Student: How can a nanobody grip a surface that mixes oily side chains, charges and backbone groups, all with different chemical needs? That is the problem posed by this target, a KARI N-terminal Rossmann domain-containing protein from Bacillales.

The target sequence is: MNDKEFEQLILKCYSNKTVAILGYQDNGGQQRANFLRNHGINVVIGLRIGDENWGLAEQDGFTVLPVWEAAELSQVAQVW

The starting nanobody is: EVQLVESGGGLVQAGGSLRLSCVASGINISNDLMAWYRQPPGNERDWVATILLDVIVYADSVKGRFTVSRDNAKNTLYLQMNSLEPEDTATYYCWDRFTDIWGQGTLVTVSS

The predicted pose of the binder on its target:
């Protein structure tokens, strides 16, 4: 499966959807959020209030919300 | 430590079935873009199937014979292989495209 075919699959699965990434750890939500955004998918980050990664996620350019708000806003939620 | 570990390979006669497992540890593979690849002896690694969410795409050579599924509670990706042919003989690998992590492979040998 080539890169164009992977791109088409990603768009087919997520087109017109907001994806909530719940958690922002390296090798977890961070990598996946960046991957999906780089493919044009609308992504929000859900974190617990006071999470040490809250500032990092905002610095990386994501909208960050409390977990329950991110989950309610989104059509797909992925826990990391 | 992050790992993908394939298992379930073995020797099977043509027409037989096997189920391969790919167990992830150190990462949660739920909803990840995952794929199965295979490398026949002396040949290049070939794409078999891809899953993202509930969408599964198969290579033409395995359509109707192979089925991909995922058990999120067990953090495991499966490949059900039916109606096996000698041409299916290969080392089978699972791959997580989001993390670019490969398993070590499990050997499937299909005898005539």
């Amino acid at each position: 499966m080539n890169d164009k075919e992977f791109e088409q699959l990603i768009l087919k699965c997520y087109s017109n959807k907001t994806v909530a990434i719940l958690g922002y750890q390296d090798n977890g939500g961070q990598q996946r959020a960046n991957f999906l955004r780089n493919h044009g998918i609308n992504v929000v980050i859900g974190l617990r209030i006071g999470d040490e990664n809250w500032g990092l996620a905002e610095q990386d350019g994501f909208t960050v919300l409390p977990v329950w708000e991110a989950a309610e806003l989104s059509q797909v939620a992925q826990v990391w | 430590e992050v790992q993908l570990v394939e298992s379930g390979g073995g020797l099977v006669q043509a027409g037989g079935s096997l189920r391969l497992s790919c167990v992830a540890s150190g990462i949660n593979i739920s909803n990840d873009l995952m794929a199965w690849y295979r490398q026949p002896p002396g040949n290049e690694r070939d794409w078999v199937a891809t899953i993202l969410l509930d969408v599964i795409v198969y290579a033409d050579s395995v359509k109707g014979r192979f089925t991909v599924s995922r058990d999120n509670a067990k953090n495991t990706l499966y490949l059900q292989m039916n109606s096996l042919e000698p041409e299916d003989t290969a080392t089978y690998y699972c791959w997580d495209r989001f993390t670019d992590i490969w398993g070590q492979g499990t050997l499937v040998t299909v005898s005539s």

Tutor: Each patch needs a partner that repays the cost of shedding water. All the complexes we discuss are modelled, so structures and binding outcomes are predictions rather than measurements. Numbering runs sequentially along each chain, without an antibody scheme.

Student: What happens with asparagine in place of the binder's Leu33, in CDR1?

Tutor: Leu33 rests against the target's helical Phe6 and Ile10. Predicted affinity decreases sharply, and the mutant has no reliable docked position. A polar amide probably suits this oily patch poorly.

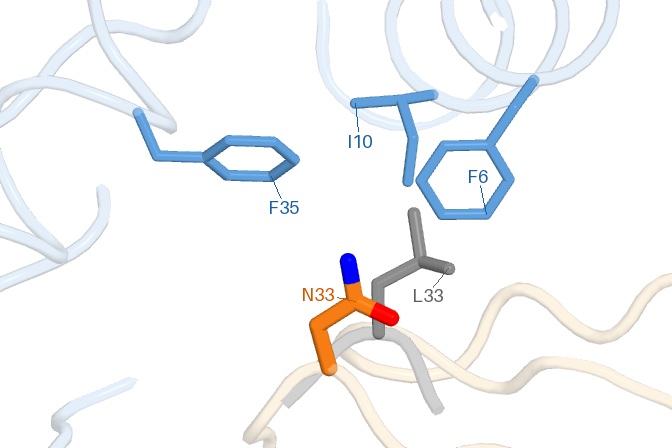
Asparagine in place of Leu33 near the target's Phe6, Ile10 and Phe35, with the old side chain gray, the new one orange and target residues blue. Here and below, any dashes link polar atoms that lie close in one sampled model; some don't hold up in repeat predictions, and the text doesn't count them.

Student: And proline in place of Arg97, in CDR3?

Tutor: The arginine lies against the target's Phe35. This mutation is predicted to be very harmful, leaving the binder's placement uncertain. Proline removes a long, charged side chain and restricts the backbone, and either could matter.

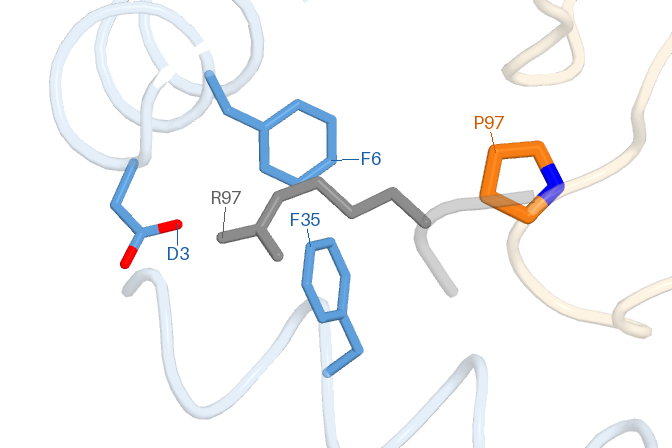
Proline in place of Arg97, with the target's Asp3, Phe6 and Phe35.

Student: What about glutamine in place of the neighboring Asp96?

Tutor: Asp96 forms a salt bridge with the target's Arg32. Computed binding goes down, and no dependable arrangement emerges. Losing the negative charge may be responsible, at least in this starting design.

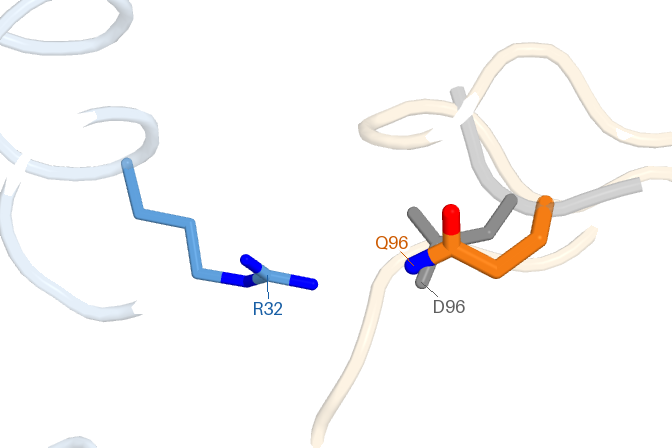
Glutamine in place of Asp96, with the target's Arg32.

Student: Suppose we combine valine in place of Leu33 with tryptophan in place of Thr99?

Tutor: Leu33 meets the target's Phe6 and Ile10, while Thr99 in CDR3 only grazes its Gln31 and Arg32. The modelled interface deteriorates badly, with no convincing fit. Valine might fall short or tryptophan might crowd the site, but we cannot separate their effects.

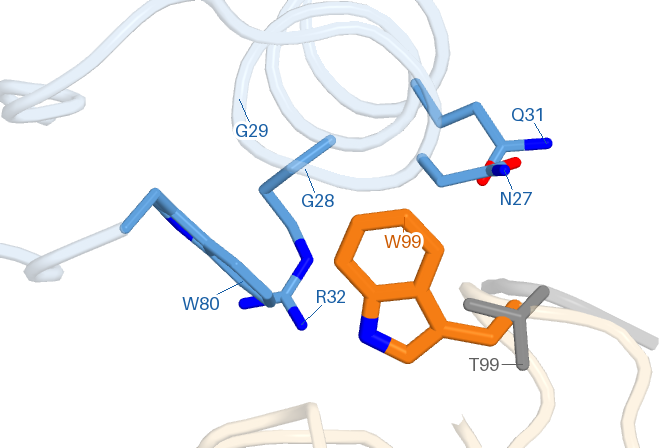
Tryptophan in place of Thr99, with the target's Asn27, Gly28, Gly29, Gln31, Arg32 and Trp80.

Student: How does glutamate in place of Phe98 fare?

Tutor: This CDR3 ring leans on the target's Arg32 and Phe35. Predicted affinity decreases greatly, and the docking becomes uncertain. Although glutamate could in principle pair with arginine, the position seems to need nonpolar surface.

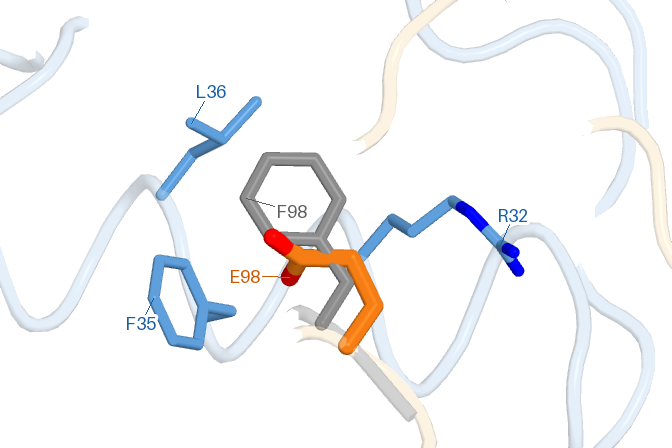
Glutamate in place of Phe98, laid onto the earlier design's pose, with the target's Arg32, Phe35 and Leu36.

Student: And tryptophan in place of Thr50, in CDR2?

Tutor: Thr50 touches the target's Met1 and Leu9. The mutation is predicted to be harmful. Tryptophan keeps Met1 but trades Leu9 for Phe6, and the binder's Asn28 loses the target's Trp80. The bulky ring may shift the whole binder.

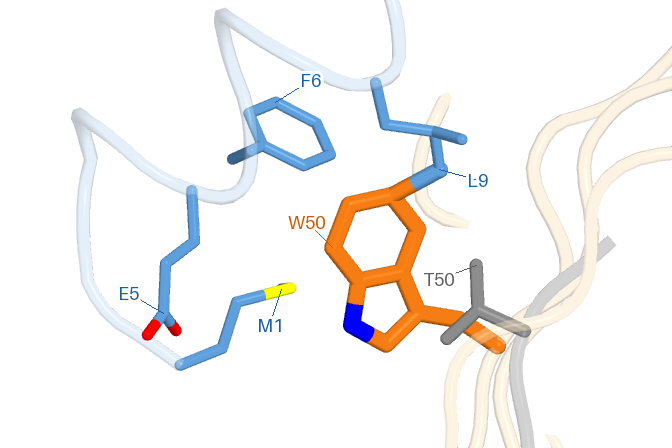
Tryptophan in place of Thr50, with the target's Met1, Glu5, Phe6 and Leu9.

Student: What does glutamine in place of Asp32 do?

Tutor: This CDR1 aspartate also makes a salt bridge with the target's Arg32. Computed binding goes down. Glutamine merely brushes Arg32, Gln78 and Trp80. The binder's Asn31 gains hydrogen bonds to the target's Tyr14 and Ala77 backbone, but Asp96 loses its salt bridge, and Asn28 and Arg97 lose contacts. The charge pair may help hold both loops in position.

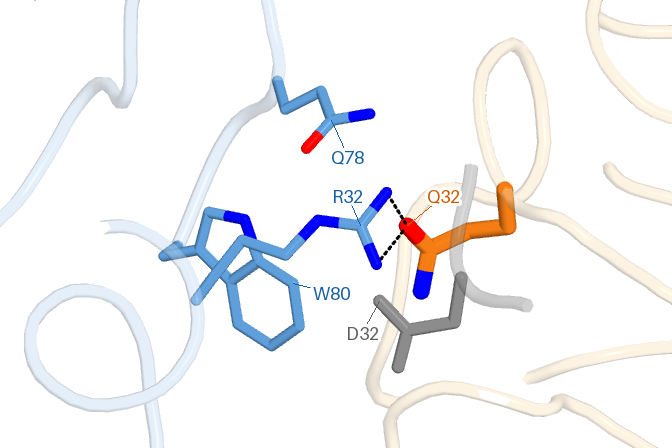
Glutamine in place of Asp32, with the target's Arg32, Gln78 and Trp80.

Student: What about tyrosine in place of Asn31 together with proline in place of Leu33?

Tutor: In CDR1, Asn31 touches Gln78 on a target strand, and Leu33 covers Phe6 and Ile10. Predicted affinity increases, making this the best design so far. Tyrosine lies against Gln78 and Trp80 and hydrogen-bonds to the Val79 backbone, while proline keeps Phe6. The binder's Val57 also reaches the target's Met1.

The gain comes despite Asn28 losing Trp80, Trp95 losing Phe6, and Asp96 losing its salt bridge. Tyrosine's reach and proline's stiffness could both contribute, so neither gets sole credit.

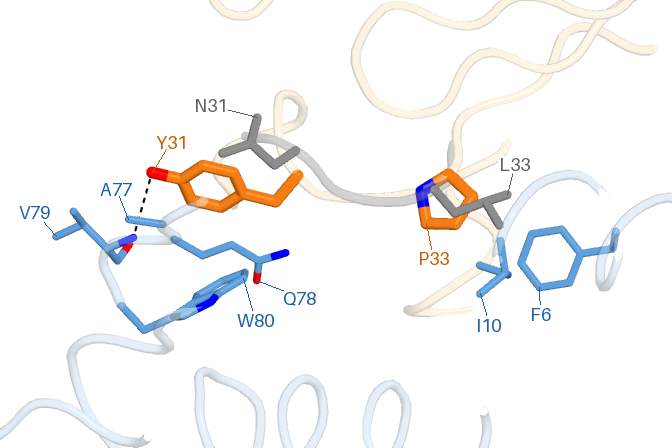
Tyrosine in place of Asn31 and proline in place of Leu33, with the target's Phe6, Ile10, Ala77, Gln78, Val79 and Trp80.

Student: Carrying both forward, what if we put glycine in place of Tyr31 and tyrosine in place of Val55?

Tutor: Tyr31 holds the target's Gln78 to Trp80 stretch, and Val55 in CDR2 sits against its helical Leu9, Lys12 and Cys13. The modelled interface deteriorates. Tyr55 keeps those neighbors, but glycine makes only glancing contacts with Tyr14, Gln78 and Trp80, without the hydrogen bond. That loss is a plausible cause, though the pairing leaves it unproven.

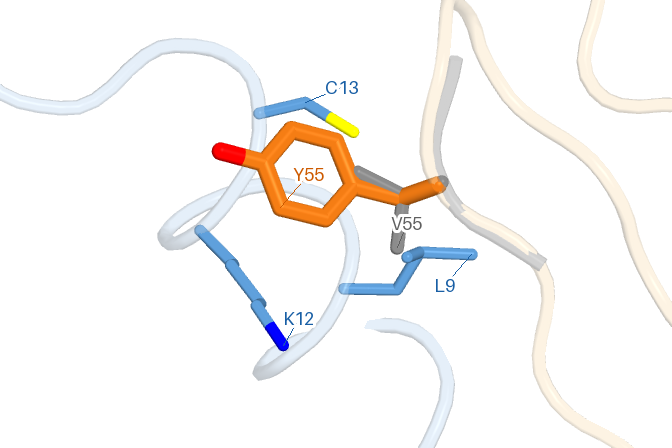
Tyrosine in place of Val55, with the target's Leu9, Lys12 and Cys13.

Student: And isoleucine in place of Asn28, in CDR1?

Tutor: In the best design so far, Asn28 has no consistent contact with the target. The mutation is predicted to be helpful, and we keep it. Isoleucine settles against the target's Trp80, probably because a hydrocarbon side chain covers the indole ring more favorably than an amide does.

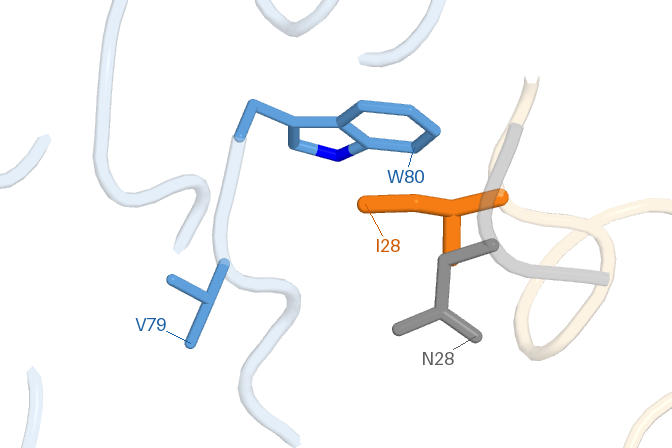
Isoleucine in place of Asn28, with the target's Val79 and Trp80.

Student: How about serine in place of Tyr31 with glutamine in place of Val55?

Tutor: The tyrosine engages the target's Gln78, Val79 and Trp80, and the valine its Leu9, Lys12 and Cys13. Computed binding goes down steeply. Serine retains only Gln78, while glutamine keeps valine's contacts and adds a hydrogen bond to Lys12. Suspicion falls on serine, but this mutant alone cannot settle it.

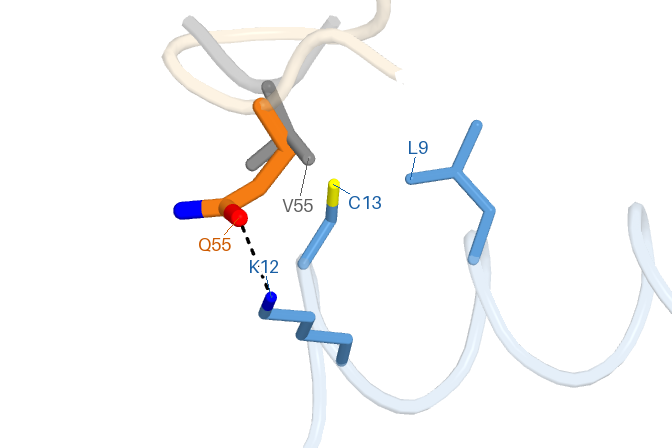
Glutamine in place of Val55, with the target's Leu9, Lys12 and Cys13.

Student: What comes of isoleucine in place of Asp32?

Tutor: The aspartate still pairs with the target's Arg32. Predicted affinity decreases markedly. Isoleucine touches Gln78 instead, and the binder's Tyr31 leaves the target's Val79 and Trp80 for Tyr14 and Val76. Phe98 also loses a contact with the target's Gln31. Asp96 regains its salt bridge, apparently without compensating. As with glutamine, removing this charge seems to unseat CDR1.

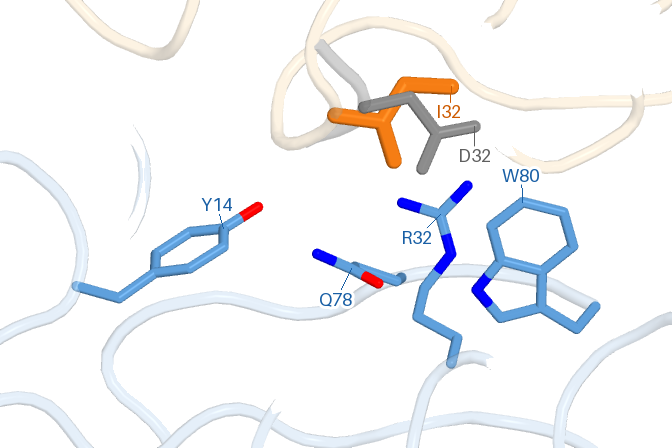
Isoleucine in place of Asp32, the old binder laid onto the new pose, with the target's Tyr14, Arg32, Gln78 and Trp80.

Student: And isoleucine in place of Tyr31 plus serine in place of Pro33?

Tutor: Tyr31 lies along the target's Gln78 to Trp80, and Pro33 touches its Phe6. The pair is predicted to be strongly harmful, and no trustworthy complex results. Isoleucine lacks tyrosine's ring and hydroxyl, and serine is more polar and flexible than proline, so either could be responsible.

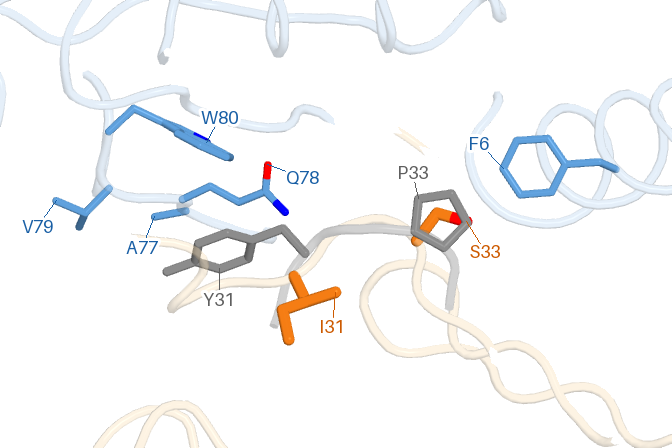
Isoleucine in place of Tyr31 and serine in place of Pro33, with the target's Phe6, Ala77, Gln78, Val79 and Trp80.

Student: What does serine in place of Tyr31 do alone?

Tutor: Tyrosine contacts the target's Gln78 and Trp80 and bonds to its Val79 backbone. The modelled interface deteriorates severely. Serine touches Gln78 and Trp80 but misses that bond, probably being too short. Elsewhere, the binder's Asp32 reaches Trp80, and Phe98 swaps its packing against the target's Gln31 for a backbone hydrogen bond. Serine alone could therefore account for the earlier drop when it accompanied glutamine.

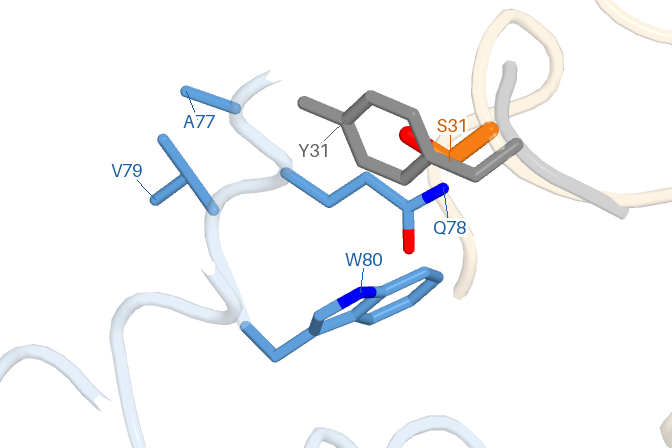
Serine in place of Tyr31, with the target's Ala77, Gln78, Val79 and Trp80.

Student: What about isoleucine in place of Phe98?

Tutor: The ring now rests on the target's helical Gln31, Arg32 and Phe35. Computed binding goes up, so this becomes the best design so far. Isoleucine keeps those contacts, its backbone hydrogen-bonds to Gln31, and the binder's Pro33 reaches Phe35. A smaller side chain that stays nonpolar, unlike glutamate, may let the loops sit closer.

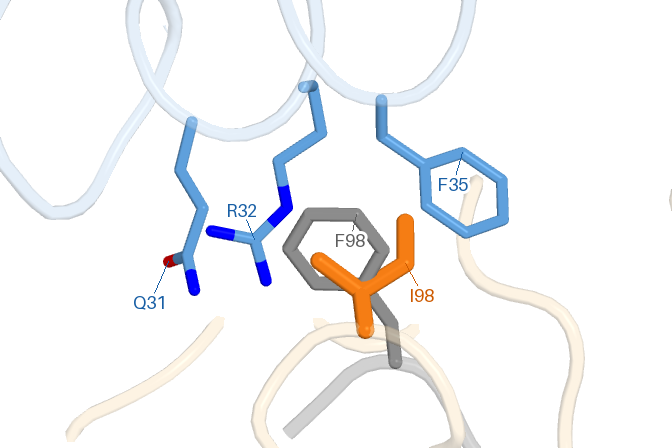
Isoleucine in place of Phe98, with the target's Gln31, Arg32 and Phe35.

Student: On that design, what does glutamine in place of Val55 do alone?

Tutor: Valine contacts the target's Leu9, Lys12 and Cys13. The mutation is predicted to be harmless but brings no clear gain, so valine stays. Glutamine preserves the contacts and hydrogen-bonds to Lys12. That bond may be worth little because water can satisfy both groups equally well.

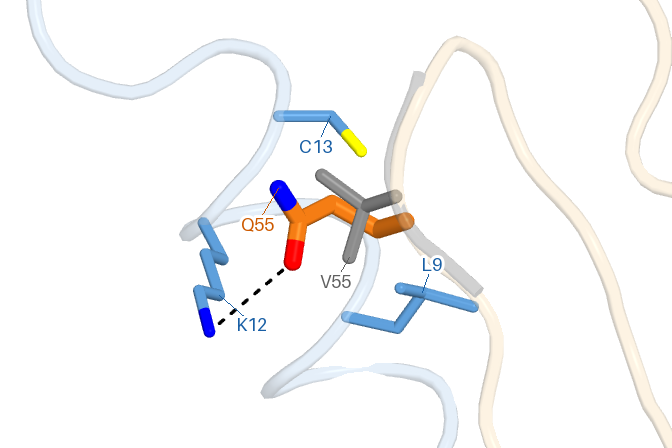
Glutamine in place of Val55, with the target's Leu9, Lys12 and Cys13.

Student: And proline in place of Tyr31?

Tutor: Tyr31 still spans the target's Gln78, Val79 backbone and Trp80. Predicted affinity decreases. Proline touches Gln78 and Trp80 but cannot donate the hydrogen bond, and the binder's Ile28 loses Trp80. The loop probably sits less snugly.

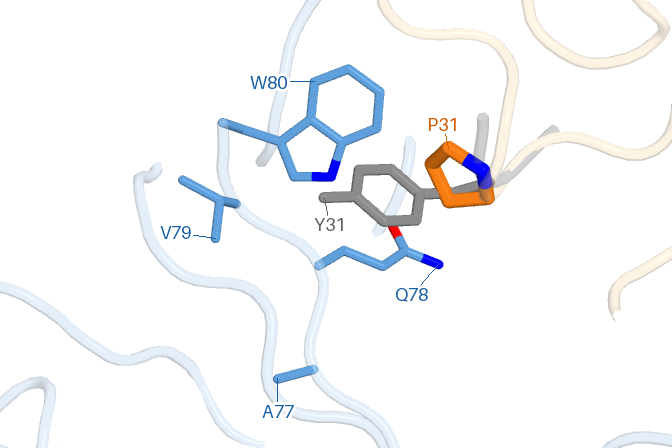
Proline in place of Tyr31, with the target's Ala77, Gln78, Val79 and Trp80.

Student: What about arginine in place of Tyr31?

Tutor: It replaces the same contacts with the target's Gln78 and Trp80 and the same bond to Val79. Computed binding goes down a long way. Yet arginine reproduces all of them, so the contacts do not explain the result. Its flexibility, or its positive charge near the target's Arg32, might be costly.

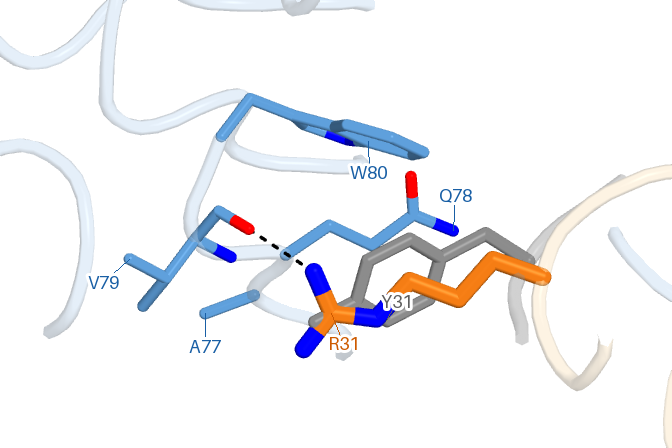
Arginine in place of Tyr31, with the target's Ala77, Gln78, Val79 and Trp80.

Student: Which design comes out best overall?

Tutor: The one with isoleucine in place of Asn28, tyrosine in place of Asn31, proline in place of Leu33 and isoleucine in place of Phe98. Its predicted affinity is far above the starting design's, and its interface is confidently modelled.

Its sequence is: EVQLVESGGGLVQAGGSLRLSCVASGIIISYDPMAWYRQPPGNERDWVATILLDVIVYADSVKGRFTVSRDNAKNTLYLQMNSLEPEDTATYYCWDRITDIWGQGTLVTVSS

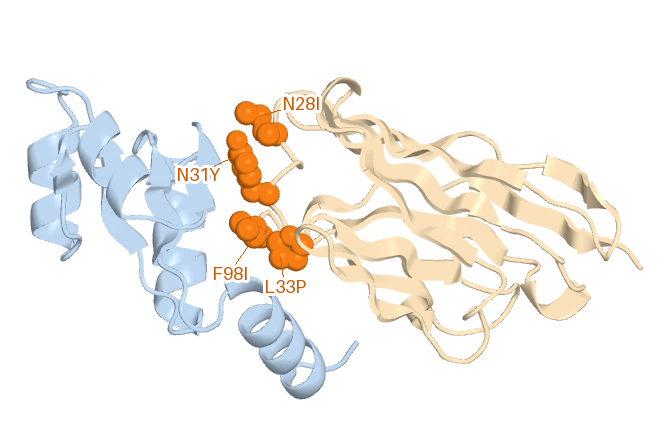
The whole final complex, with the target pale blue, the binder pale orange and side chains that differ from the start as orange spheres.

Student: So what does this target want from a binder?

Tutor: The predictions favor nonpolar cover secured by a few well-placed polar links. In CDR1, that means isoleucine at 28 against the target's Trp80, tyrosine at 31 reaching its Val79 backbone, aspartate at 32 paired with its Arg32, and nonpolar proline at 33 against Phe6 and Phe35. In CDR3, they favor isoleucine at 98 and keeping Arg97, which ends up pairing with the target's Asp3 and touching Phe6.

The binder's Trp47, Thr50, Leu52, Leu53, Val55 and Val57 cover the target's Met1 and the helical face from Leu9 to Tyr14, with position 55 tolerating glutamine.

The predictions argue against removing the charge at binder position 32, or placing asparagine at 33, a bulky ring at 50, proline at 97 or glutamate at 98. At 31 they favor tyrosine over serine, proline and arginine, even when the replacement makes the same contacts.